Antibody variants against the bacterial adapter protein ClpS

Target, the ATP-dependent Clp protease adapter protein ClpS: MSNNILRQPQLQVETEELKRLRARLLPPYRVILYDDDYNEMNYVVFVLLHCINNLSQAEAERIMLTAHLTGSAIAAVCPKETAEFYQERLLSYGLTATIEPE

Starting Fv, with heavy (HC) and light (LC) chains each numbered sequentially: VH: EVQLVQSGAEVKKPGASVKVSCKASGYTFTFYLIHWVRQAPGQGLEWIGYIYPSAGITTYRRKFQGRVTMTADTSTSTVYMELSSLRSEDTAVYYCARDTFRRGSGLSFKYWGQGTLVTVSS VL: DVQVTQSPSSLSASVGDRVTITCRSSQSLLYRRGRNRVSWYLHKPGKAPQLLIYEASKRASGVPDRFSGSGSGTDFTLTISSLQPEDFATYYCQQQYGLTWTFGQGTKVEIK

Co-folded model of the target and the binder:
Amino acid sequence: MSNNILRQPQLQVETEELKRLRARLLPPYRVILYDDDYNEMNYVVFVLLHCINNLSQAEAERIMLTAHLTGSAIAAVCPKETAEFYQERLLSYGLTATIEPE
Amino acid sequence: EVQLVQSGAEVKKPGASVKVSCKASGYTFTFYLIHWVRQAPGQGLEWIGYIYPSAGITTYRRKFQGRVTMTADTSTSTVYMELSSLRSEDTAVYYCARDTFRRGSGLSFKYWGQGTLVTVSS
Amino acid sequence: DVQVTQSPSSLSASVGDRVTITCRSSQSLLYRRGRNRVSWYLHKPGKAPQLLIYEASKRASGVPDRFSGSGSGTDFTLTISSLQPEDFATYYCQQQYGLTWTFGQGTKVEIK
Repeated sequence: MSNNILRQPQLQVETEELKRLRARLLPPYRVILYDDDYNEMNYVVFVLLHCINNLSQAEAERIMLTAHLTGSAIAAVCPKETAEFYQERLLSYGLTATIEPE
Repeated sequence: EVQLVQSGAEVKKPGASVKVSCKASGYTFTFYLIHWVRQAPGQGLEWIGYIYPSAGITTYRRKFQGRVTMTADTSTSTVYMELSSLRSEDTAVYYCARDTFRRGSGLSFKYWGQGTLVTVSS
Repeated sequence: DVQVTQSPSSLSASVGDRVTITCRSSQSLLYRRGRNRVSWYLHKPGKAPQLLIYEASKRASGVPDRFSGSGSGTDFTLTISSLQPEDFATYYCQQQYGLTWTFGQGTKVEIK
């Protein structure tokens, strides 16, 4: 939610219509993990658990396995800024990741 | 050395279920998929599905969806495949196999169990 | 389901012959970084299948160099350069696409 709208000195709070419009203009992003030749499966799972909030062990293993078997997997769906942060963290641990609008 | 040892032959009537075991040794059980493959008399090899024992993640070939259940017991390094609602065409030798996965190498089956004959007859 | 067509279904050959078996997939099996997800197996009655070739062209450990694999994308070939008596068997290609594996129908190689 943008503070610009909430901080205006008018008597109105942000309306439901403005919230809906903002959601249409700020779509969620996919964080996409790709397979690679270098990292072992357990390291990929560790990195996912470390970098992506609120993943369970089973979810991280499914993401890793999907990426390994099919070439890529969706690791998260989140706001753009969070997706950029997740991508940066995954890259810093040597995984290959991109983001795209959902 | 990697070994996969399967349970013994089974004779079943149509409509029954069968549960075949595959005990693994010689490697870290939770690091690899275990696949099941069968061969009916006079037929080729047919992939049934896999289990990833760490979290029990499974994928089944569509024709077996709803009739097959794979489970793993990590305390005994054993996988199980249960096939229900048996028909005469389910008569086959059933194999478990471990993939060769490492760091993006091909997902092929180097290690196989000895096979378990399941006979379904009226 | 991805379909795999293997040919021929059977053949007869003599010791010393060059044998070629083909496998065609309905989907490209070429993954990132140039890896083909195709394997070849030998299967004899009463024994477990034996892996011969993985990633289309790489020989598994302990497999004689008379066995070779080639191809990329959708078309793959197993070649036995000089057939030996122990090579009497049924040969299968296998592909992995998505979350599933599929075997070809098999090629029975009979030695005259």

All structures and outcomes here are computed rather than measured, with each variant judged by how its predicted interface scores.

1. What does HC I57E do? Result: It scores below the parent sequence, the best design so far. HC Ile57 rests against target Glu61, Arg62 and Leu65. The variant has no reliable pose, but glutamate plausibly sacrifices nonpolar contact while bringing a like charge near target Glu61.

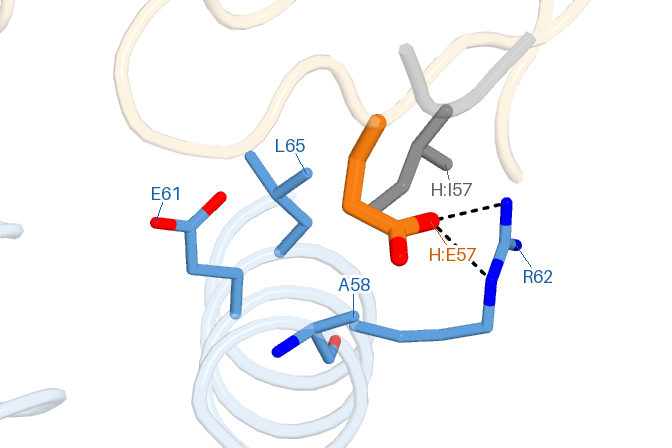
HC I57E near target Glu61, Arg62 and Leu65, with the old side chain gray, the new one orange and the target blue. Dashes in these pictures mark polar contacts in a single prediction; the text counts only contacts that most of the models share.

2. How does HC I57G fare with LC R37H and L99S? Result: The set is predicted to impair binding severely. In the parent sequence, LC Arg37 pairs with target Asp35 and hydrogen-bonds to the target backbone at His68 and Leu69, while LC Leu99 meets target Leu69 and Thr70. These contacts and HC Ile57's may suffer, though the new pose is uncertain.

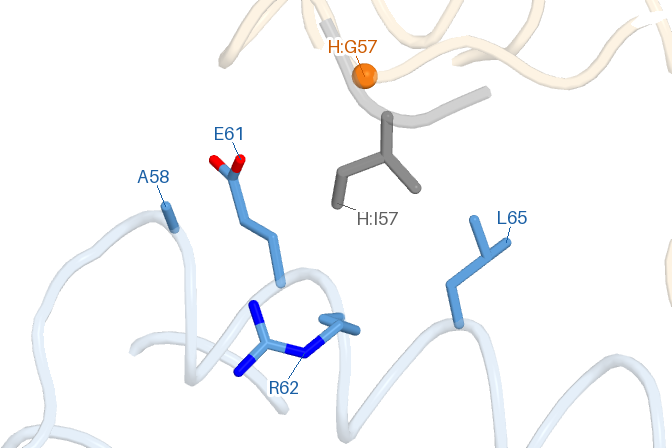
HC I57G beside target Glu61, Arg62 and Leu65.

3. What about HC R103K with LC Y31N and G98L? Result: This variant is far inferior by the score. HC Arg103 forms a salt bridge with target Glu40, LC Tyr31 bonds to the backbone of target Leu69, and LC Gly98 grazes target Leu69 and Thr70. Leucine might crowd the glycine's space, but without a dependable pose or separate edits, the cause stays open.

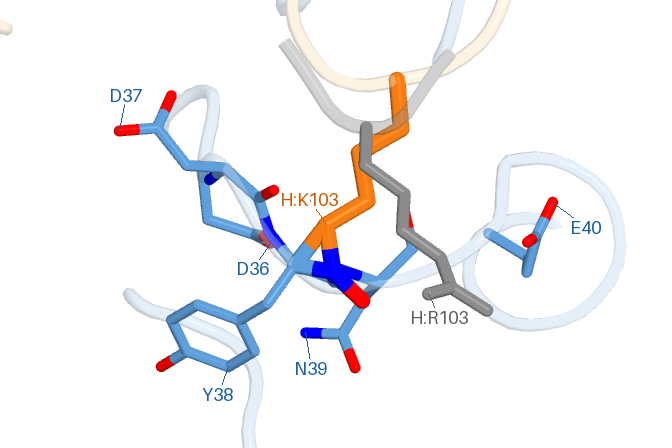
HC R103K with target Asp37, Tyr38 and Glu40.

4. What follows from HC F31G and R102Q plus LC R35Y? Result: They are predicted to be damaging. The two original HC residues make little target contact, whereas LC Arg35 forms a salt bridge with target Asp37. The variant cannot be placed confidently, but losing positive charge near this acidic loop may contribute.

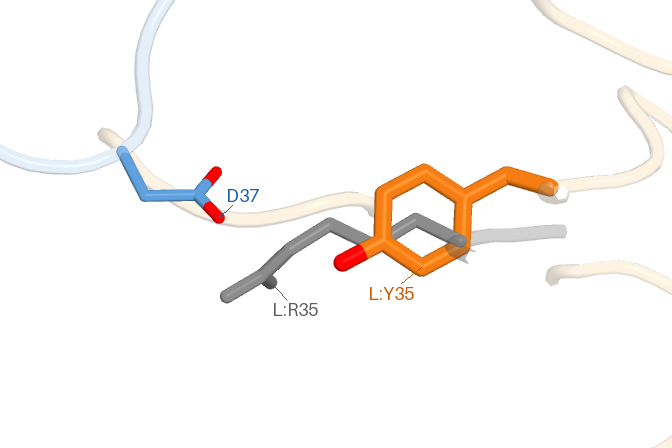
LC R35Y next to target Asp37.

5. How does LC Q96N compare? Result: It scores below the parent sequence. LC Gln96 hydrogen-bonds to the backbone of target Leu69. Asparagine may keep a polar group that needs a partner yet falls short of this one, though no trustworthy pose confirms that.

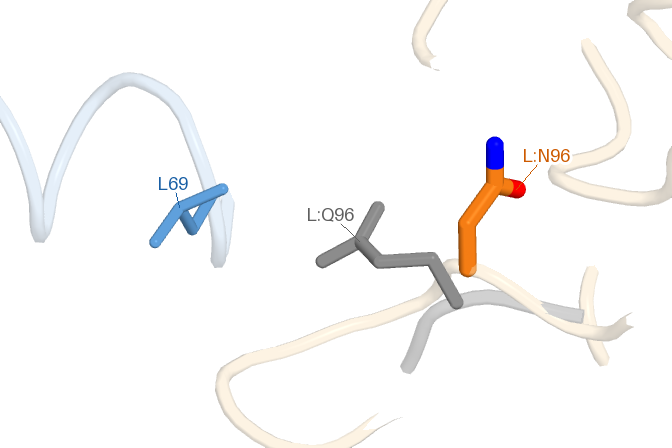
LC Q96N next to target Leu69.

6. What happens with HC F101Y, LC R33N and LC G98V? Result: Binding is predicted to be greatly impaired. HC Phe101 lies against target Met41 and His68, and LC Arg33 pairs with target Asp37. The new arrangement is unresolved. As in variant 3, LC Gly98 gains bulk, making it a suspect, although neither variant isolates it.

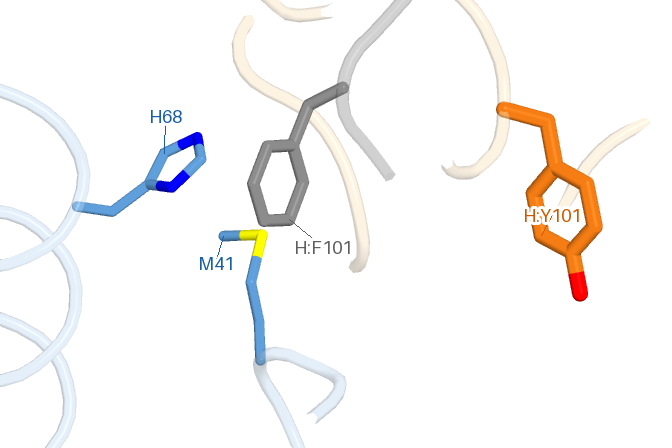
HC F101Y, laid onto the earlier design's pose, with target Met41 and His68.

7. What is the effect of HC F109M? Result: It is superior by the score and becomes the parent sequence. Neither side chain steadily touches the target. Elsewhere, HC Ile57 trades target Glu61 for Ala58, and HC Leu107 leaves target His68. The contacts do not explain the gain, which may be indirect.

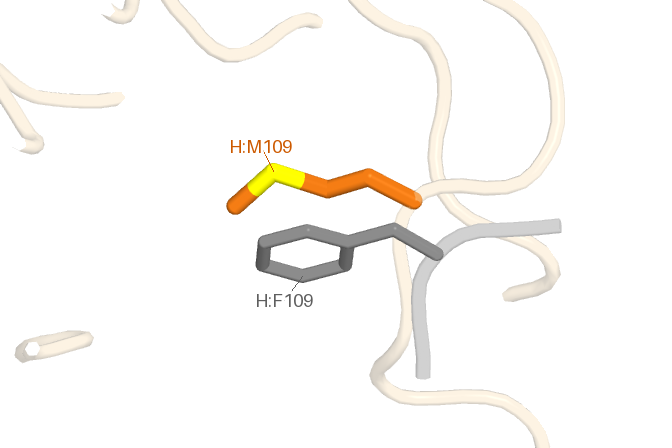
HC F109M, with no target residue close enough to draw.

8. How do HC A55S and T100P fare with LC R33N? Result: They score far below the parent sequence. HC Ala55 touches target Ala58 and bonds through its backbone to target Glu61, while LC Arg33 pairs with target Asp37. HC Thr100 has no stable contact, but proline could distort its loop. No reliable pose distinguishes these possible causes.

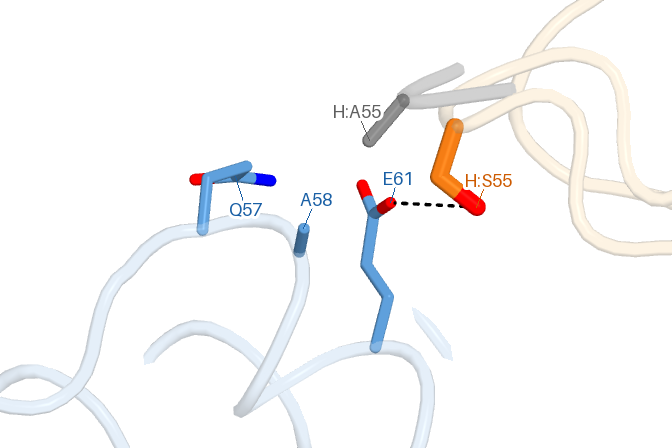
HC A55S near target Gln57, Ala58 and Glu61.

9. What does LC L99N do alone? Result: It is predicted to be highly damaging. Leucine sits against target Leu69 and Thr70, which asparagine only brushes. The HC Arg102 salt bridge to target Glu40 also disappears, although LC Arg35 gains one to target Asp35. An amide probably suits this partly nonpolar patch poorly.

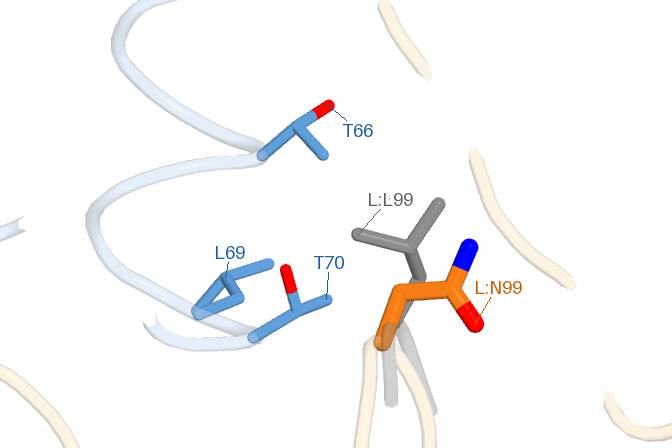
LC L99N with target Thr66, Leu69 and Thr70.

10. And HC Y52W? Result: By the score, it is inferior. Like tyrosine, tryptophan covers target Met64 and Leu65; it also reaches target Met41 and hydrogen-bonds to target Glu61. HC Ile57 loses target Ala58, but the contacts do not clearly account for the decline.

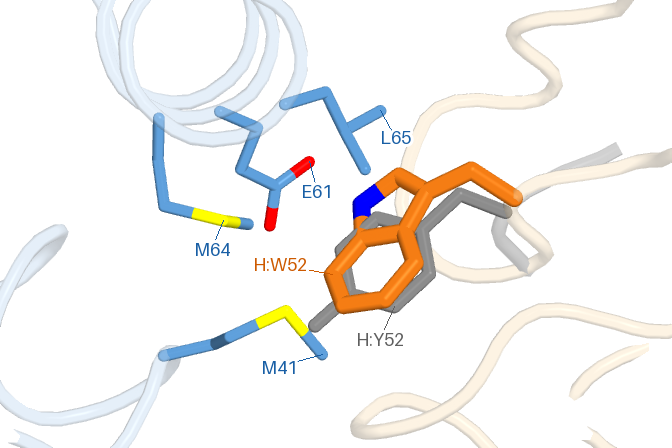
HC Y52W among target Met41, Glu61, Met64 and Leu65.

11. What comes of HC Y52V and G104D with LC R32K? Result: The variant scores far below the parent sequence. Its pose is uncertain. Valine may miss the target helix that HC Tyr52 covers, and lysine may alter LC Arg32's salt bridge to target Asp35. HC Gly104 skims target Asp36 and Asp37, which could repel an incoming aspartate.

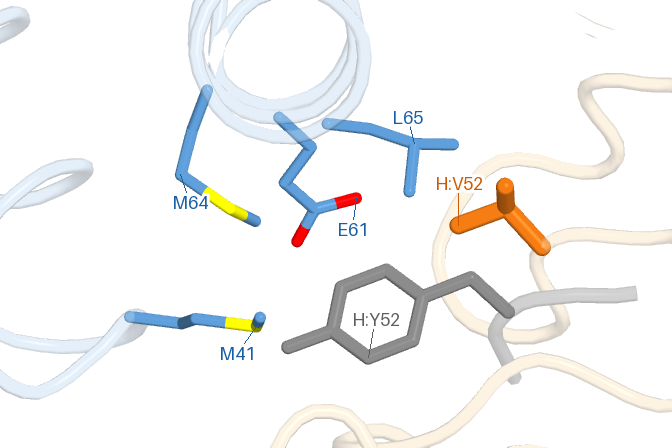
HC Y52V among target Met41, Glu61, Met64 and Leu65.

12. How about HC Y52L and R102L with LC L99S? Result: They are predicted to be tolerated, scoring about level with the parent sequence, which is retained. All three positions now only graze the target, and the salt bridge to target Glu40 goes. New contacts may compensate: HC Leu33 and Tyr50 reach target Leu65, and HC Ala55 settles against target Glu61.

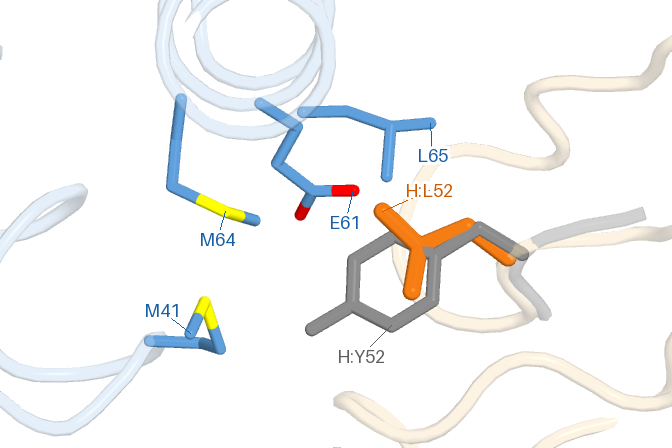
HC Y52L among target Met41, Glu61, Met64 and Leu65.

13. What do HC T100D, F101L and R103K do together? Result: They are predicted to improve binding and are carried forward. HC Leu101 nestles against target Met41 and His68, where the parent sequence's phenylalanine no longer holds steady contact. HC Lys103 gives up arginine's contacts with target Tyr38 and Asn39, and HC position 100 remains unengaged. Leucine's fit may be the benefit, but no variant isolates it.

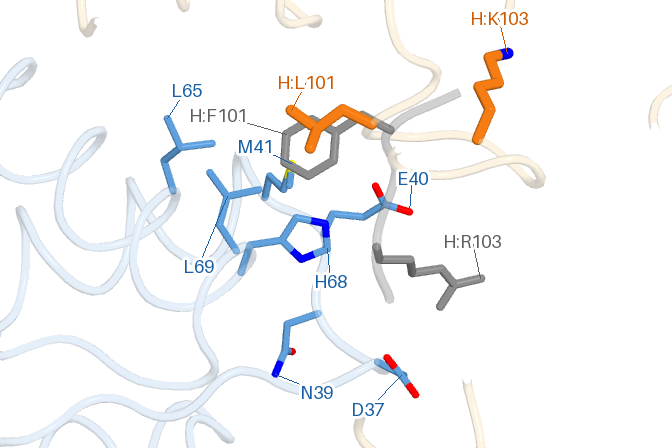
HC F101L and R103K with target Asp37, Asn39, Met41 and His68.

14. What results from HC R102T and L107N plus LC T100L? Result: The set is far inferior by the score. HC Arg102 touches target Met41 and hydrogen-bonds to target Asn42, and HC Leu107 leans on target Leu69. Their replacements keep none of this, a plausible cause. LC position 100 has no lasting contact before or after.

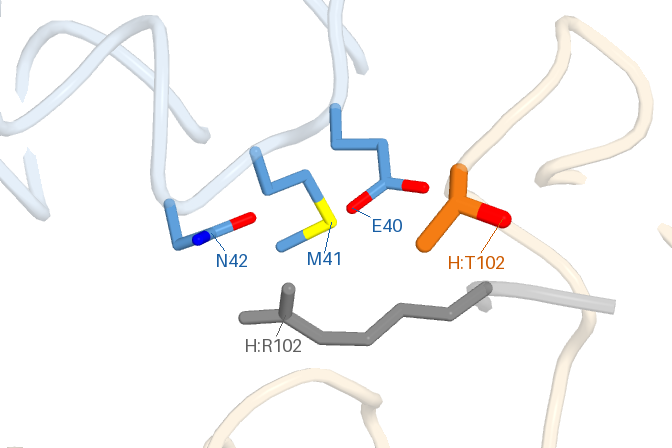
HC R102T near target Glu40, Met41 and Asn42.

15. How do LC R33N, N36D and Q96T compare? Result: They are predicted to be strongly damaging. LC Asn33 replaces the salt bridge to target Asp37 with a hydrogen bond, and LC Thr96 loses the bond to target Leu69's backbone. LC Asp36, like the asparagine before it, makes no steady contact, but its charge may be unwelcome near the target's acidic loop.

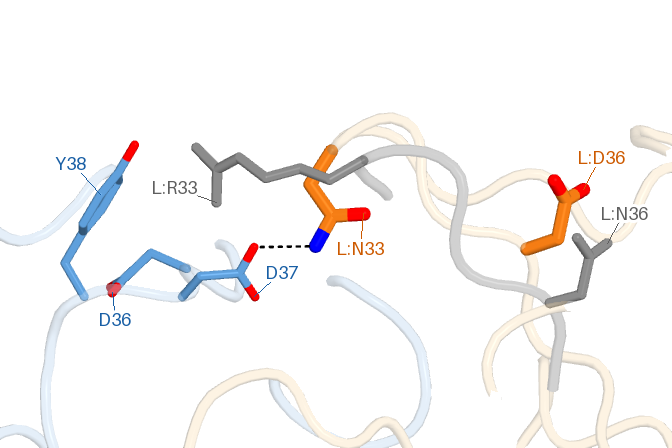
LC R33N and N36D with target Asp36, Asp37 and Tyr38.

16. What about HC D99S with LC R33N and Q96I? Result: The set is predicted to be advantageous and is kept. LC Asn33 again exchanges a salt bridge for a hydrogen bond to target Asp37. LC Ile96 drops the bond to target Leu69, and HC position 99 still lacks steady contact. Meanwhile, HC Phe31 takes over target Met41 and Asn42 from HC Arg102 and adds target Met64. The gain may reflect loop rearrangement and cannot be assigned to one edit.

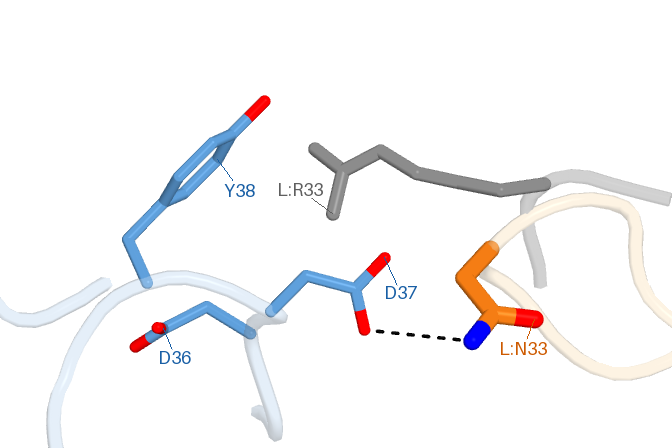
LC R33N with target Asp36, Asp37 and Tyr38.

Variant 16 is the best overall and scores far above the start. It carries HC D99S, T100D, F101L, R103K and F109M, plus LC R33N and Q96I, and its interface is confidently predicted.

Final sequence: VH: EVQLVQSGAEVKKPGASVKVSCKASGYTFTFYLIHWVRQAPGQGLEWIGYIYPSAGITTYRRKFQGRVTMTADTSTSTVYMELSSLRSEDTAVYYCARSDLRKGSGLSMKYWGQGTLVTVSS VL: DVQVTQSPSSLSASVGDRVTITCRSSQSLLYRNGRNRVSWYLHKPGKAPQLLIYEASKRASGVPDRFSGSGSGTDFTLTISSLQPEDFATYYCQQIYGLTWTFGQGTKVEIK

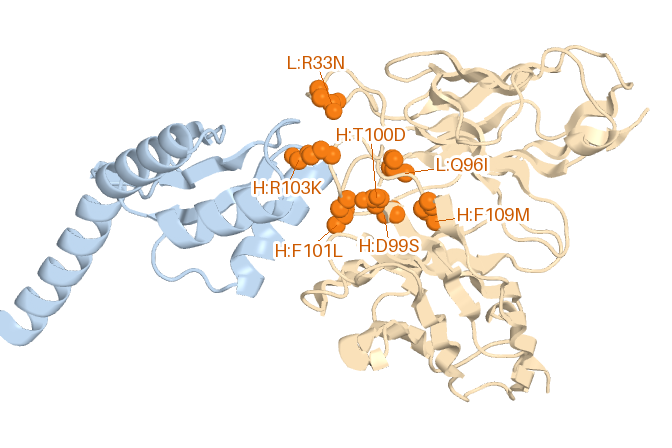
The final complex, with the target pale blue, the binder pale orange and side chains that differ from the start as orange spheres.

What does ClpS want from a binder? The predictions favor nonpolar and aromatic cover from target Leu65 to Thr70, supplied by HC Leu33, Tyr50, Tyr52, Ile57, Leu101 and Leu107 and LC Tyr97 and Leu99. HC Phe31 covers target Met41 and Met64, while HC Tyr52 and Ser54 offer hydrogen bonds to target Glu61.

At the acidic loop spanning target Asp35 to Asp37, they favor positive or neutral hydrogen-bond donors: LC Tyr31, Arg32 and Asn33, and HC Lys103, which pairs with target Asp35 in the final model. LC Tyr31, Arg37 and Gly98 hold the target backbone around His68 and Leu69.

Single edits argue against glutamate at HC 57, tryptophan at HC 52 and asparagine at LC 96 or 99, although isoleucine at LC 96 and serine at LC 99 are accommodated in combinations. Less certainly, grouped edits argue against enlarging LC Gly98, making HC Leu107 polar or placing acids directly beside the target's acidic loop.